# Fitting a minibinder to an F5/8 type C domain

A phenylalanine sits in a loop of the target with another right beside it, presenting an aromatic surface amid polar side chains and glycine backbone. The target is an F5/8 type C domain-containing protein from Agaricomycetes, possibly a single domain of it.

Target sequence: MSVISSTTKLKVSSTLDKSTPRKSLIDRDPGTCWTSTQGLPQWIELTFAEPVVPEAIELTFQGGFVGTRVAVQVAIPGNEWRLLTSIYPEDVNRKQRFDISSSLDNAPITSMKLIFEESSDFFGRITIYDLDVFGKT

The binder is a 67-residue minibinder that meets this surface mainly with its first helix and second strand.

Starting sequence: MKEKKILAEIVIYAPVDSDEEAEKFLDLVRLFQHKIHSKLGLNTNAKMSRLSENTVKVRLVIYKDIN

In silico complex, binder last:
């Protein structure tokens, strides 16, 4: 089940302009997107309304502006960020799903950070139409 | 394996004097891709490559996934 709600808090590393705001990541409107400025790394930080056990991430990018290497970090209040896994999106416009569950770690988390370390764009821009996270609460 | 139906391929050779000019040109391509996706529901991909210090090439593909 999706663990993103209207009360999920979003922070981003940058936004190209006000026509591509961070809220476009989770508004479920295929006609809106978030676009970073140039340069890497770029990142998205999610703060969930309640603790979650994450299982999967879904991303829909604009083709040619894809974050092709993503470090997935997680945290709980008072603790440092830790690396959960890395995912490697393909440079395509269709929705992509990444399994991030771990048989070794079922501890709930409250925050997730996606760090885009590489881009298919020469200038390091990232454009995302939709971001979703699945898991258990 | 998903197949693609190519609907259009647009290749642009653009003179540029700097990386800043190249970036601004690619931003126009990004806006065009966005309009195609948002208005027509079609997939796009754009790839820039630098051919020389004064020229960039952009290949923009508009496609549909089949099956």

Each variant adds mutations to the best design so far, called the parent. All structures are computed, and every outcome comes from comparing predicted interfaces rather than from measurement.

## 1. His34Ala/His37Leu/Ala46His

Problem: Does His34Ala/His37Leu/Ala46His help or hurt predicted binding?

Solution: It hurts badly. In the parent's helix, His34 hydrogen-bonds to target Tyr129 and His37 to target Asn93, which neither alanine nor leucine can do with its side chain. His46 also adds bulk where the binder's backbone pairs with target Gly63. The variant has no reliable pose, so these explanations are inferences.

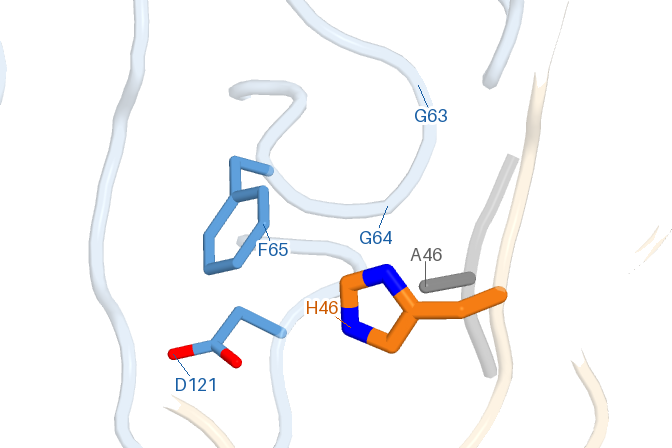
Ala46His near target Gly63, Gly64 and Phe65, with the old side chain gray, the new one orange and target residues blue. Throughout, dashed lines are the polar contacts of just the one model drawn; a bond that most other predictions lack is treated as absent in the text.

## 2. Arg30Thr/Asn45Thr/Ala46His

Problem: With Arg30Thr/Asn45Thr/Ala46His, is modelled binding tightened or loosened?

Solution: Loosened, by the look of the prediction. The parent's Arg30 reaches from the helix to target Thr35 and Phe65, while Asn45 on the strand hydrogen-bonds to target Asp91. Short, branched threonines may reach neither patch, although the binder's placement is too uncertain to tell.

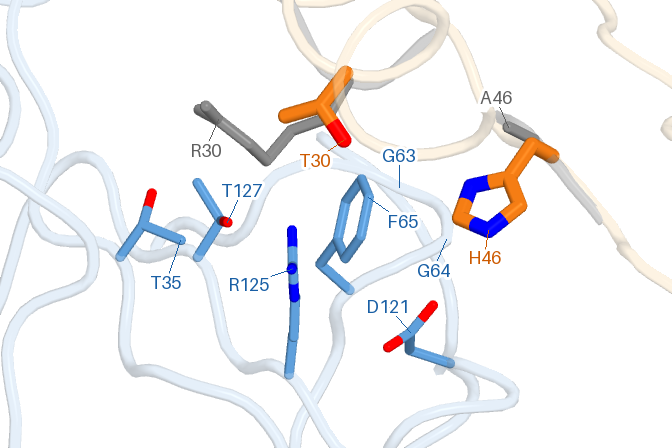
Arg30Thr and Ala46His with target Thr35, Gly63 and Phe65.

## 3. Asp27Glu/Arg30Tyr/His34Asn/Asn45Phe

Problem: Is it true that Asp27Glu/Arg30Tyr/His34Asn/Asn45Phe would leave predicted binding unaffected?

Solution: No, binding is expected to drop, and no dependable pose emerges. Glu27 keeps the charge that pairs with target Arg125 but lengthens its reach. Phe45 cannot donate a side-chain hydrogen bond to target Asp91, and Tyr30 and Asn34 reshape the helix opposite target Phe65 and Tyr129. Any of these could contribute.

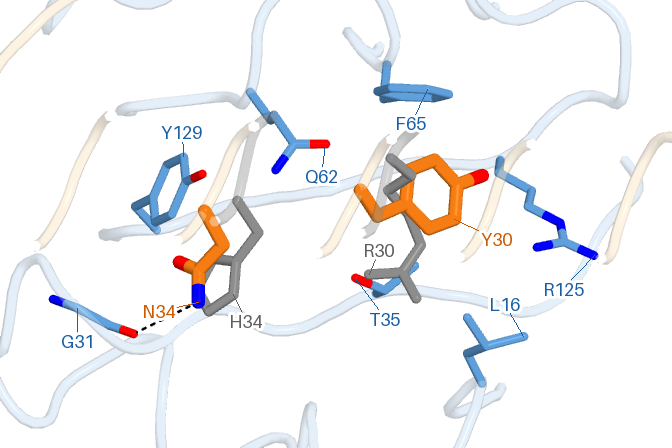
Arg30Tyr and His34Asn with target Thr35, Phe65 and Tyr129.

## 4. Asp27Pro/Arg30Ile/Thr44Ser/Met48Ser

Problem: Is the Asp27Pro/Arg30Ile/Thr44Ser/Met48Ser variant worth pursuing for binding?

Solution: No, it is predicted to bind worse. Proline removes the charge behind the salt bridge to target Arg125 and tends to disrupt helices. Ser48 offers far less nonpolar surface than the methionine that rests on target Phe123. With the pose unresolved, neither can be singled out from the other mutations.

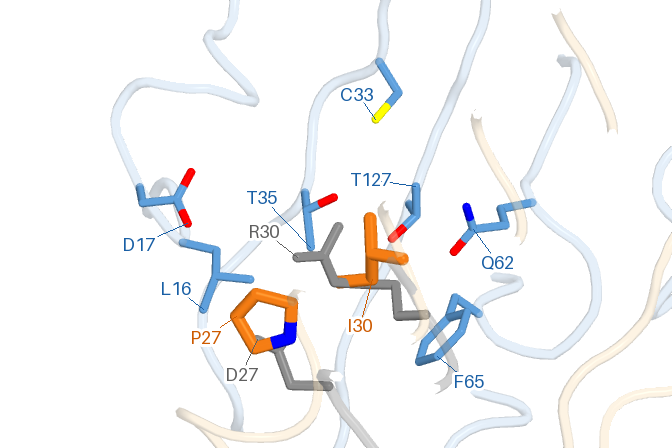
Arg30Ile and Asp27Pro with target Leu16, Thr35 and Phe65.

## 5. Ala22Glu/Asp27Glu/Arg30Asp/Lys47Leu

Problem: Would Ala22Glu/Asp27Glu/Arg30Asp/Lys47Leu bind any differently from the parent?

Solution: Yes, far more weakly, according to the prediction. Ala22 lies against target Phe123 and Arg30 against target Phe65, so the mutations put carboxylates where the parent meets aromatic rings. Burying those charges would probably be costly, though there is no trustworthy pose to confirm it.

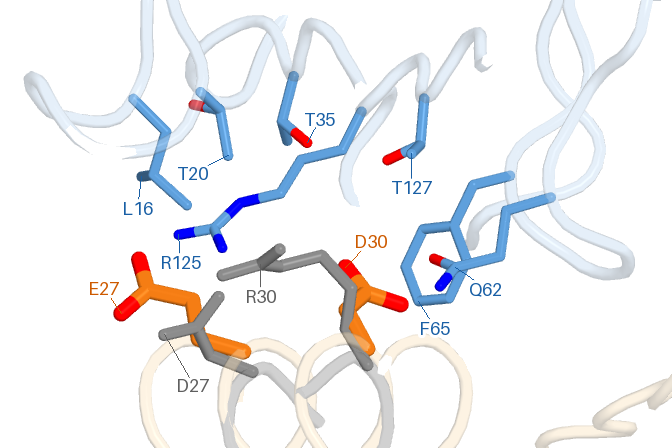
Arg30Asp and Asp27Glu, overlaid on the parent's pose, with target Thr35, Phe65 and Arg125.

## 6. Ser38Tyr/Lys47Leu

Problem: If Ser38Tyr/Lys47Leu were made, would binding suffer?

Solution: Yes, predicted binding suffers. The helix's small Ser38 sits against target Gly31, whereas the strand's Lys47 only grazes target Ser120. Tyrosine may be too large for the space by that glycine, but the variant cannot be placed with confidence.

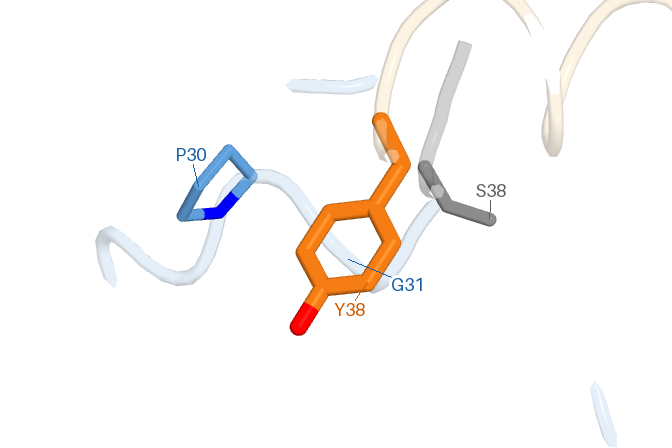
Ser38Tyr with target Pro30 and Gly31.

## 7. Lys2Leu/Leu26Lys/His37Ser/Asp65Thr

Problem: Does Lys2Leu/Leu26Lys/His37Ser/Asp65Thr help or hurt?

Solution: It hurts predicted binding greatly and leaves the pose uncertain. Lys26 brings a charge to where leucine nestles against target Phe65 and Phe123. Ser37 is probably too short to span target Asn93 and Tyr129 as histidine does. The other mutations alter residues near target Arg94. The starting design remains the parent.

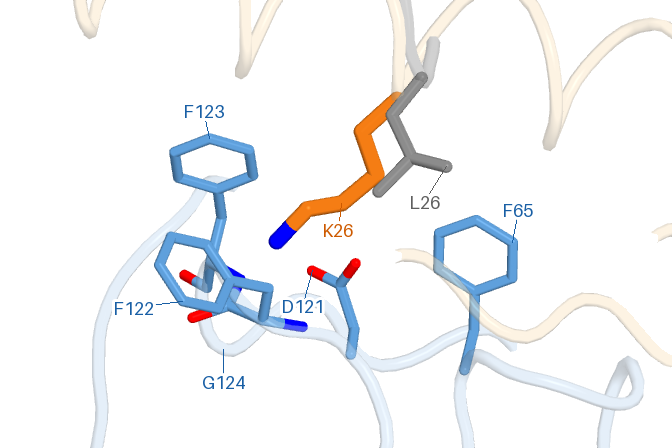
Leu26Lys, overlaid on the parent's pose, with target Phe65, Phe122 and Phe123.

## 8. Asp19Met

Problem: With Asp19Met, is modelled binding tightened or loosened?

Solution: Tightened, going by the prediction. On the helix, Asp19 touches target Phe123, while Met19 lies across both target Phe122 and Phe123. A flexible, nonpolar side chain plausibly suits these rings better than a carboxylate, even though the binder's Ala22 loses its contact there. This variant becomes the parent.

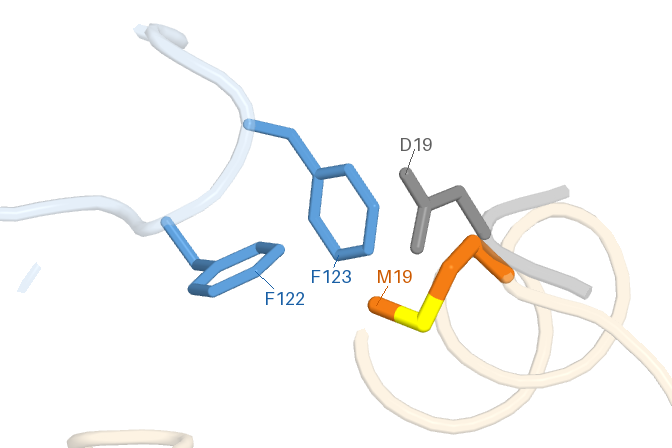
Asp19Met with target Phe122 and Phe123.

## 9. His37Phe/Ser38Val

Problem: Is it true that His37Phe/Ser38Val would leave predicted binding unaffected?

Solution: No, binding is expected to rise. Phe37 gives up histidine's hydrogen bond to target Asn93 but rests against both that residue and target Tyr129. Val38 settles onto target Gly31, which serine only brushes in this parent. Closer packing seems to outweigh the lost hydrogen bonding, including a bond from His34 to the target's Gly31 backbone. Both mutations are kept and share the credit.

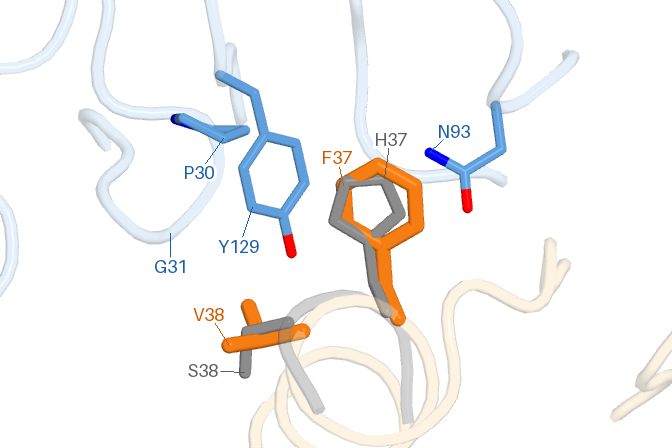
His37Phe and Ser38Val with target Gly31, Asn93 and Tyr129.

## 10. Asp27Gly/Asn45Asp

Problem: Is the Asp27Gly/Asn45Asp variant worth pursuing for binding?

Solution: No, its computed binding is far worse. Gly27 loses the salt bridge to target Arg125 and may loosen the helix. Asn45 hydrogen-bonds to the side chain and backbone of target Asp91, but Asp45 contacts target Val92 and the Asn93 backbone instead, perhaps repelled by the like charge. A new salt bridge from the binder's Glu23 to target Arg125 does not make up the loss.

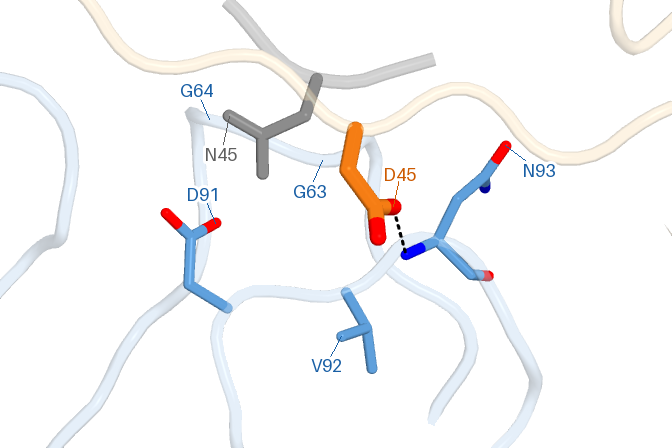
Asn45Asp with target Asp91, Val92 and Asn93.

## 11. Lys4Arg/Leu26Ser/Leu31Lys

Problem: Would Lys4Arg/Leu26Ser/Leu31Lys bind any differently from the parent?

Solution: Yes, it is predicted to bind more strongly. Ser26 gives up leucine's contact with target Phe65, stays against target Phe123 and gains a hydrogen bond to target Arg125. Arg4 merely skims target Asp91 and Val92, and position 31 makes no lasting contact before or after. The new bond is a plausible cause, but it is not tested alone. All three mutations carry forward.

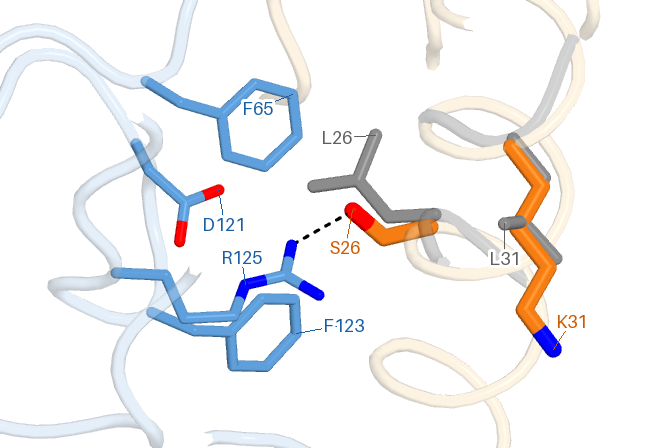
Leu26Ser and Leu31Lys with target Phe65, Phe123 and Arg125.

## 12. Met48Leu

Problem: If Met48Leu were made, would binding suffer?

Solution: No, predicted binding holds about steady. Leucine keeps this strand position on target Phe123 and adds target Phe122, while the binder's Ser26 slips off target Phe123. It looks like an even trade in nonpolar packing, and the parent keeps methionine.

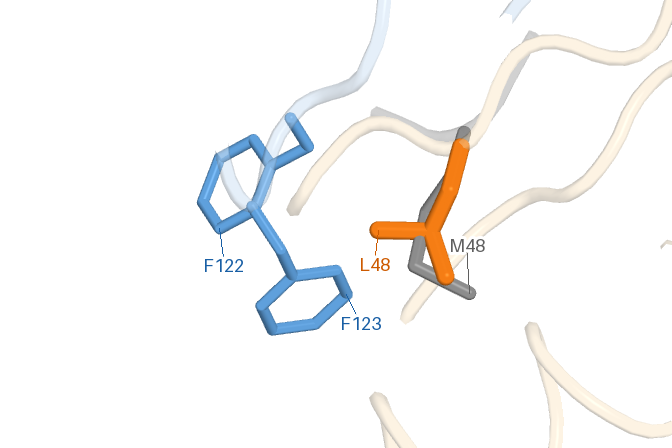
Met48Leu with target Phe122 and Phe123.

## 13. Met1Gly/Ile12Phe/Met48Leu/Arg50Ile

Problem: Does Met1Gly/Ile12Phe/Met48Leu/Arg50Ile help or hurt predicted binding?

Solution: It helps. Leu48 touches target Phe122 and Phe123, and Ile50 takes over arginine's contact with target Phe122. Positions 1 and 12 have no stable contact with the target. Along the helix, Ala22 regains target Phe123, Glu23 gains a backbone hydrogen bond with target Arg125, and Arg30 leans on target Gln62. Asn45, however, loses its bond to the target's Asp91 backbone.

Since Met48Leu alone changes little, the gain probably needs at least one of its companions. All four enter the parent.

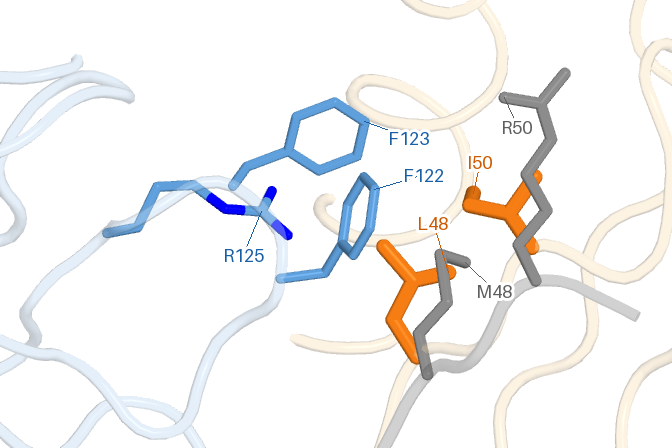
Met48Leu and Arg50Ile with target Phe122, Phe123 and Arg125.

## 14. Arg30Tyr/Asn43Leu

Problem: With Arg30Tyr/Asn43Leu, is modelled binding tightened or loosened?

Solution: Loosened, the prediction suggests. Tyr30 keeps arginine's contacts with target Gln62 and Phe65, hydrogen-bonds to target Thr35 and touches target Thr127. Leu43 meets target Asn93 as asparagine does, and Asp27 regains its salt bridge to target Arg125. These contacts do not explain the drop, and the parent stays.

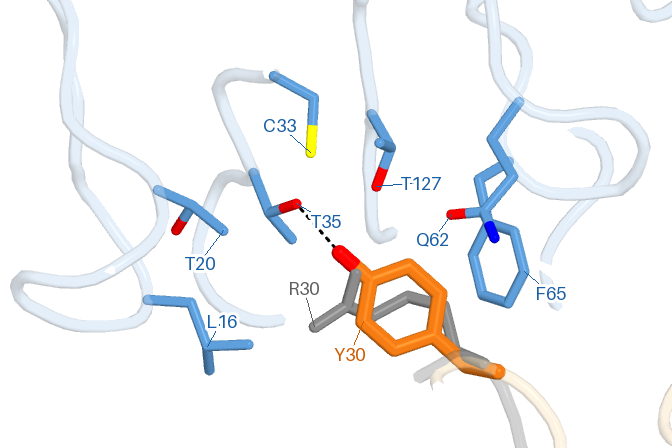
Arg30Tyr with target Thr35, Gln62, Phe65 and Thr127.

## 15. Lys2Ile/Ile50Arg/Thr55Leu

Problem: Is it true that Lys2Ile/Ile50Arg/Thr55Leu would leave predicted binding unaffected?

Solution: Yes, essentially. Ile2 rests on target Arg94 as lysine does, Arg50 loses hold of target Phe122, and position 55 makes no consistent contact either way. This suggests that Ile50 is dispensable, unless the other mutations compensate. None of the three is adopted.

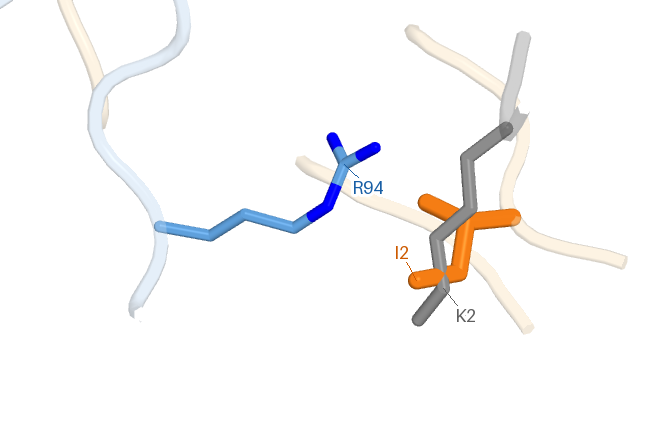
Lys2Ile with target Arg94.

## 16. Ala46Asn

Problem: Is the Ala46Asn variant worth pursuing for binding?

Solution: Not for binding, which is predicted to stay about the same. The backbone hydrogen bond to target Gly63 survives, and asparagine adds a contact with target Phe65 to no clear benefit. This strand position seems to work mainly through its backbone, and alanine stays.

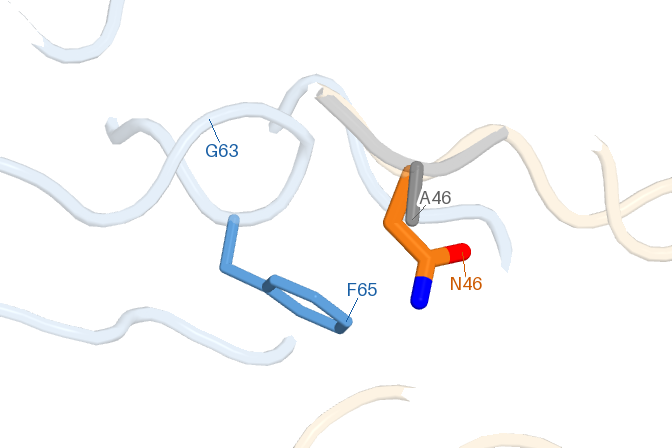
Ala46Asn with target Gly63 and Phe65.

## 17. Arg4Gln/Arg30Leu/Asn45Met

Problem: Would Arg4Gln/Arg30Leu/Asn45Met bind any differently from the parent?

Solution: Yes, it is expected to bind far more weakly. Met45 still touches target Gly63 but loses the hydrogen bond to target Asp91. Leu30 keeps target Phe65 and the backbone bond with target Gln62, yet no longer packs against that glutamine. Gln4 remains peripheral, so positions 30 and 45 are the likelier causes. New bonds from Lys31 to target Asp17 and Ser19 do not rescue the variant, and it is set aside.

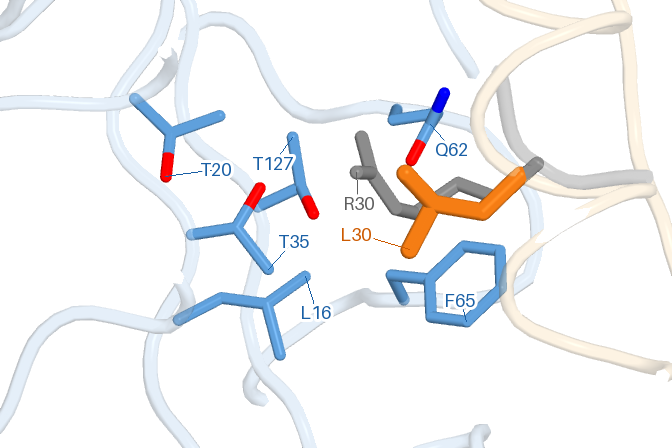
Arg30Leu with target Thr35, Gln62 and Phe65.

## What this target wants

The best design is variant 13, predicted to bind far better than the start and with a confidently modelled interface. It carries Met1Gly/Lys4Arg/Ile12Phe/Asp19Met/Leu26Ser/Leu31Lys/His37Phe/Ser38Val/Met48Leu/Arg50Ile.

Final sequence: GKERKILAEIVFYAPVDSMEEAEKFSDLVRKFQHKIFVKLGLNTNAKLSILSENTVKVRLVIYKDIN

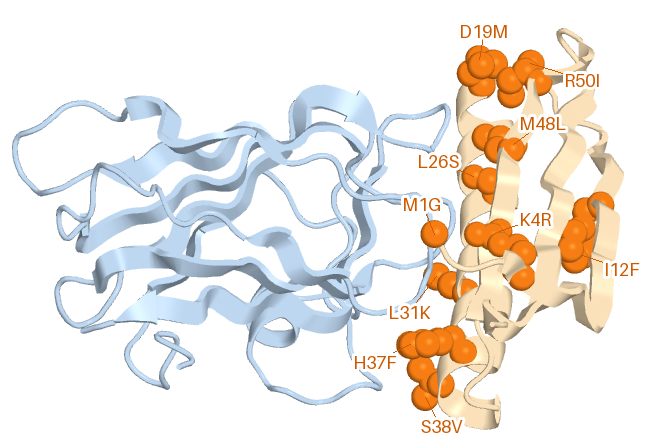
The final complex, with the target pale blue, the binder pale orange and side chains that differ from the start as orange spheres.

The predictions favor nonpolar cover for target Phe122 and Phe123. The binder's Met19 is the clearest case, because it improves the design on its own. Ala22, Leu48 and Ile50 join the patch, though methionine serves about equally at 48. Further along the helix, they favor aromatic Phe37 against target Asn93 and Tyr129, paired with compact Val38 against target Gly31.

Elsewhere, the favored interface is largely polar. Small Ser26 hydrogen-bonds to target Arg125, His34 to target Tyr129 and the Asn45 amide to target Asp91, while the long Arg30 lies along target Gln62 and Phe65. Backbone hydrogen bonds tie Thr44 and Ala46 to target Asn93 and Gly63, and Asp65 pairs with target Arg94.

The predictions argue for keeping the binder's Arg30 and Asn45, since every variant replacing either fares worse, although always alongside other mutations. With the same caveat, they disfavor charges at binder positions 22 and 26 beside the target's rings, proline or glycine at helix position 27, and bulky rings at 38 and 46, where the binder closely approaches the target's glycines.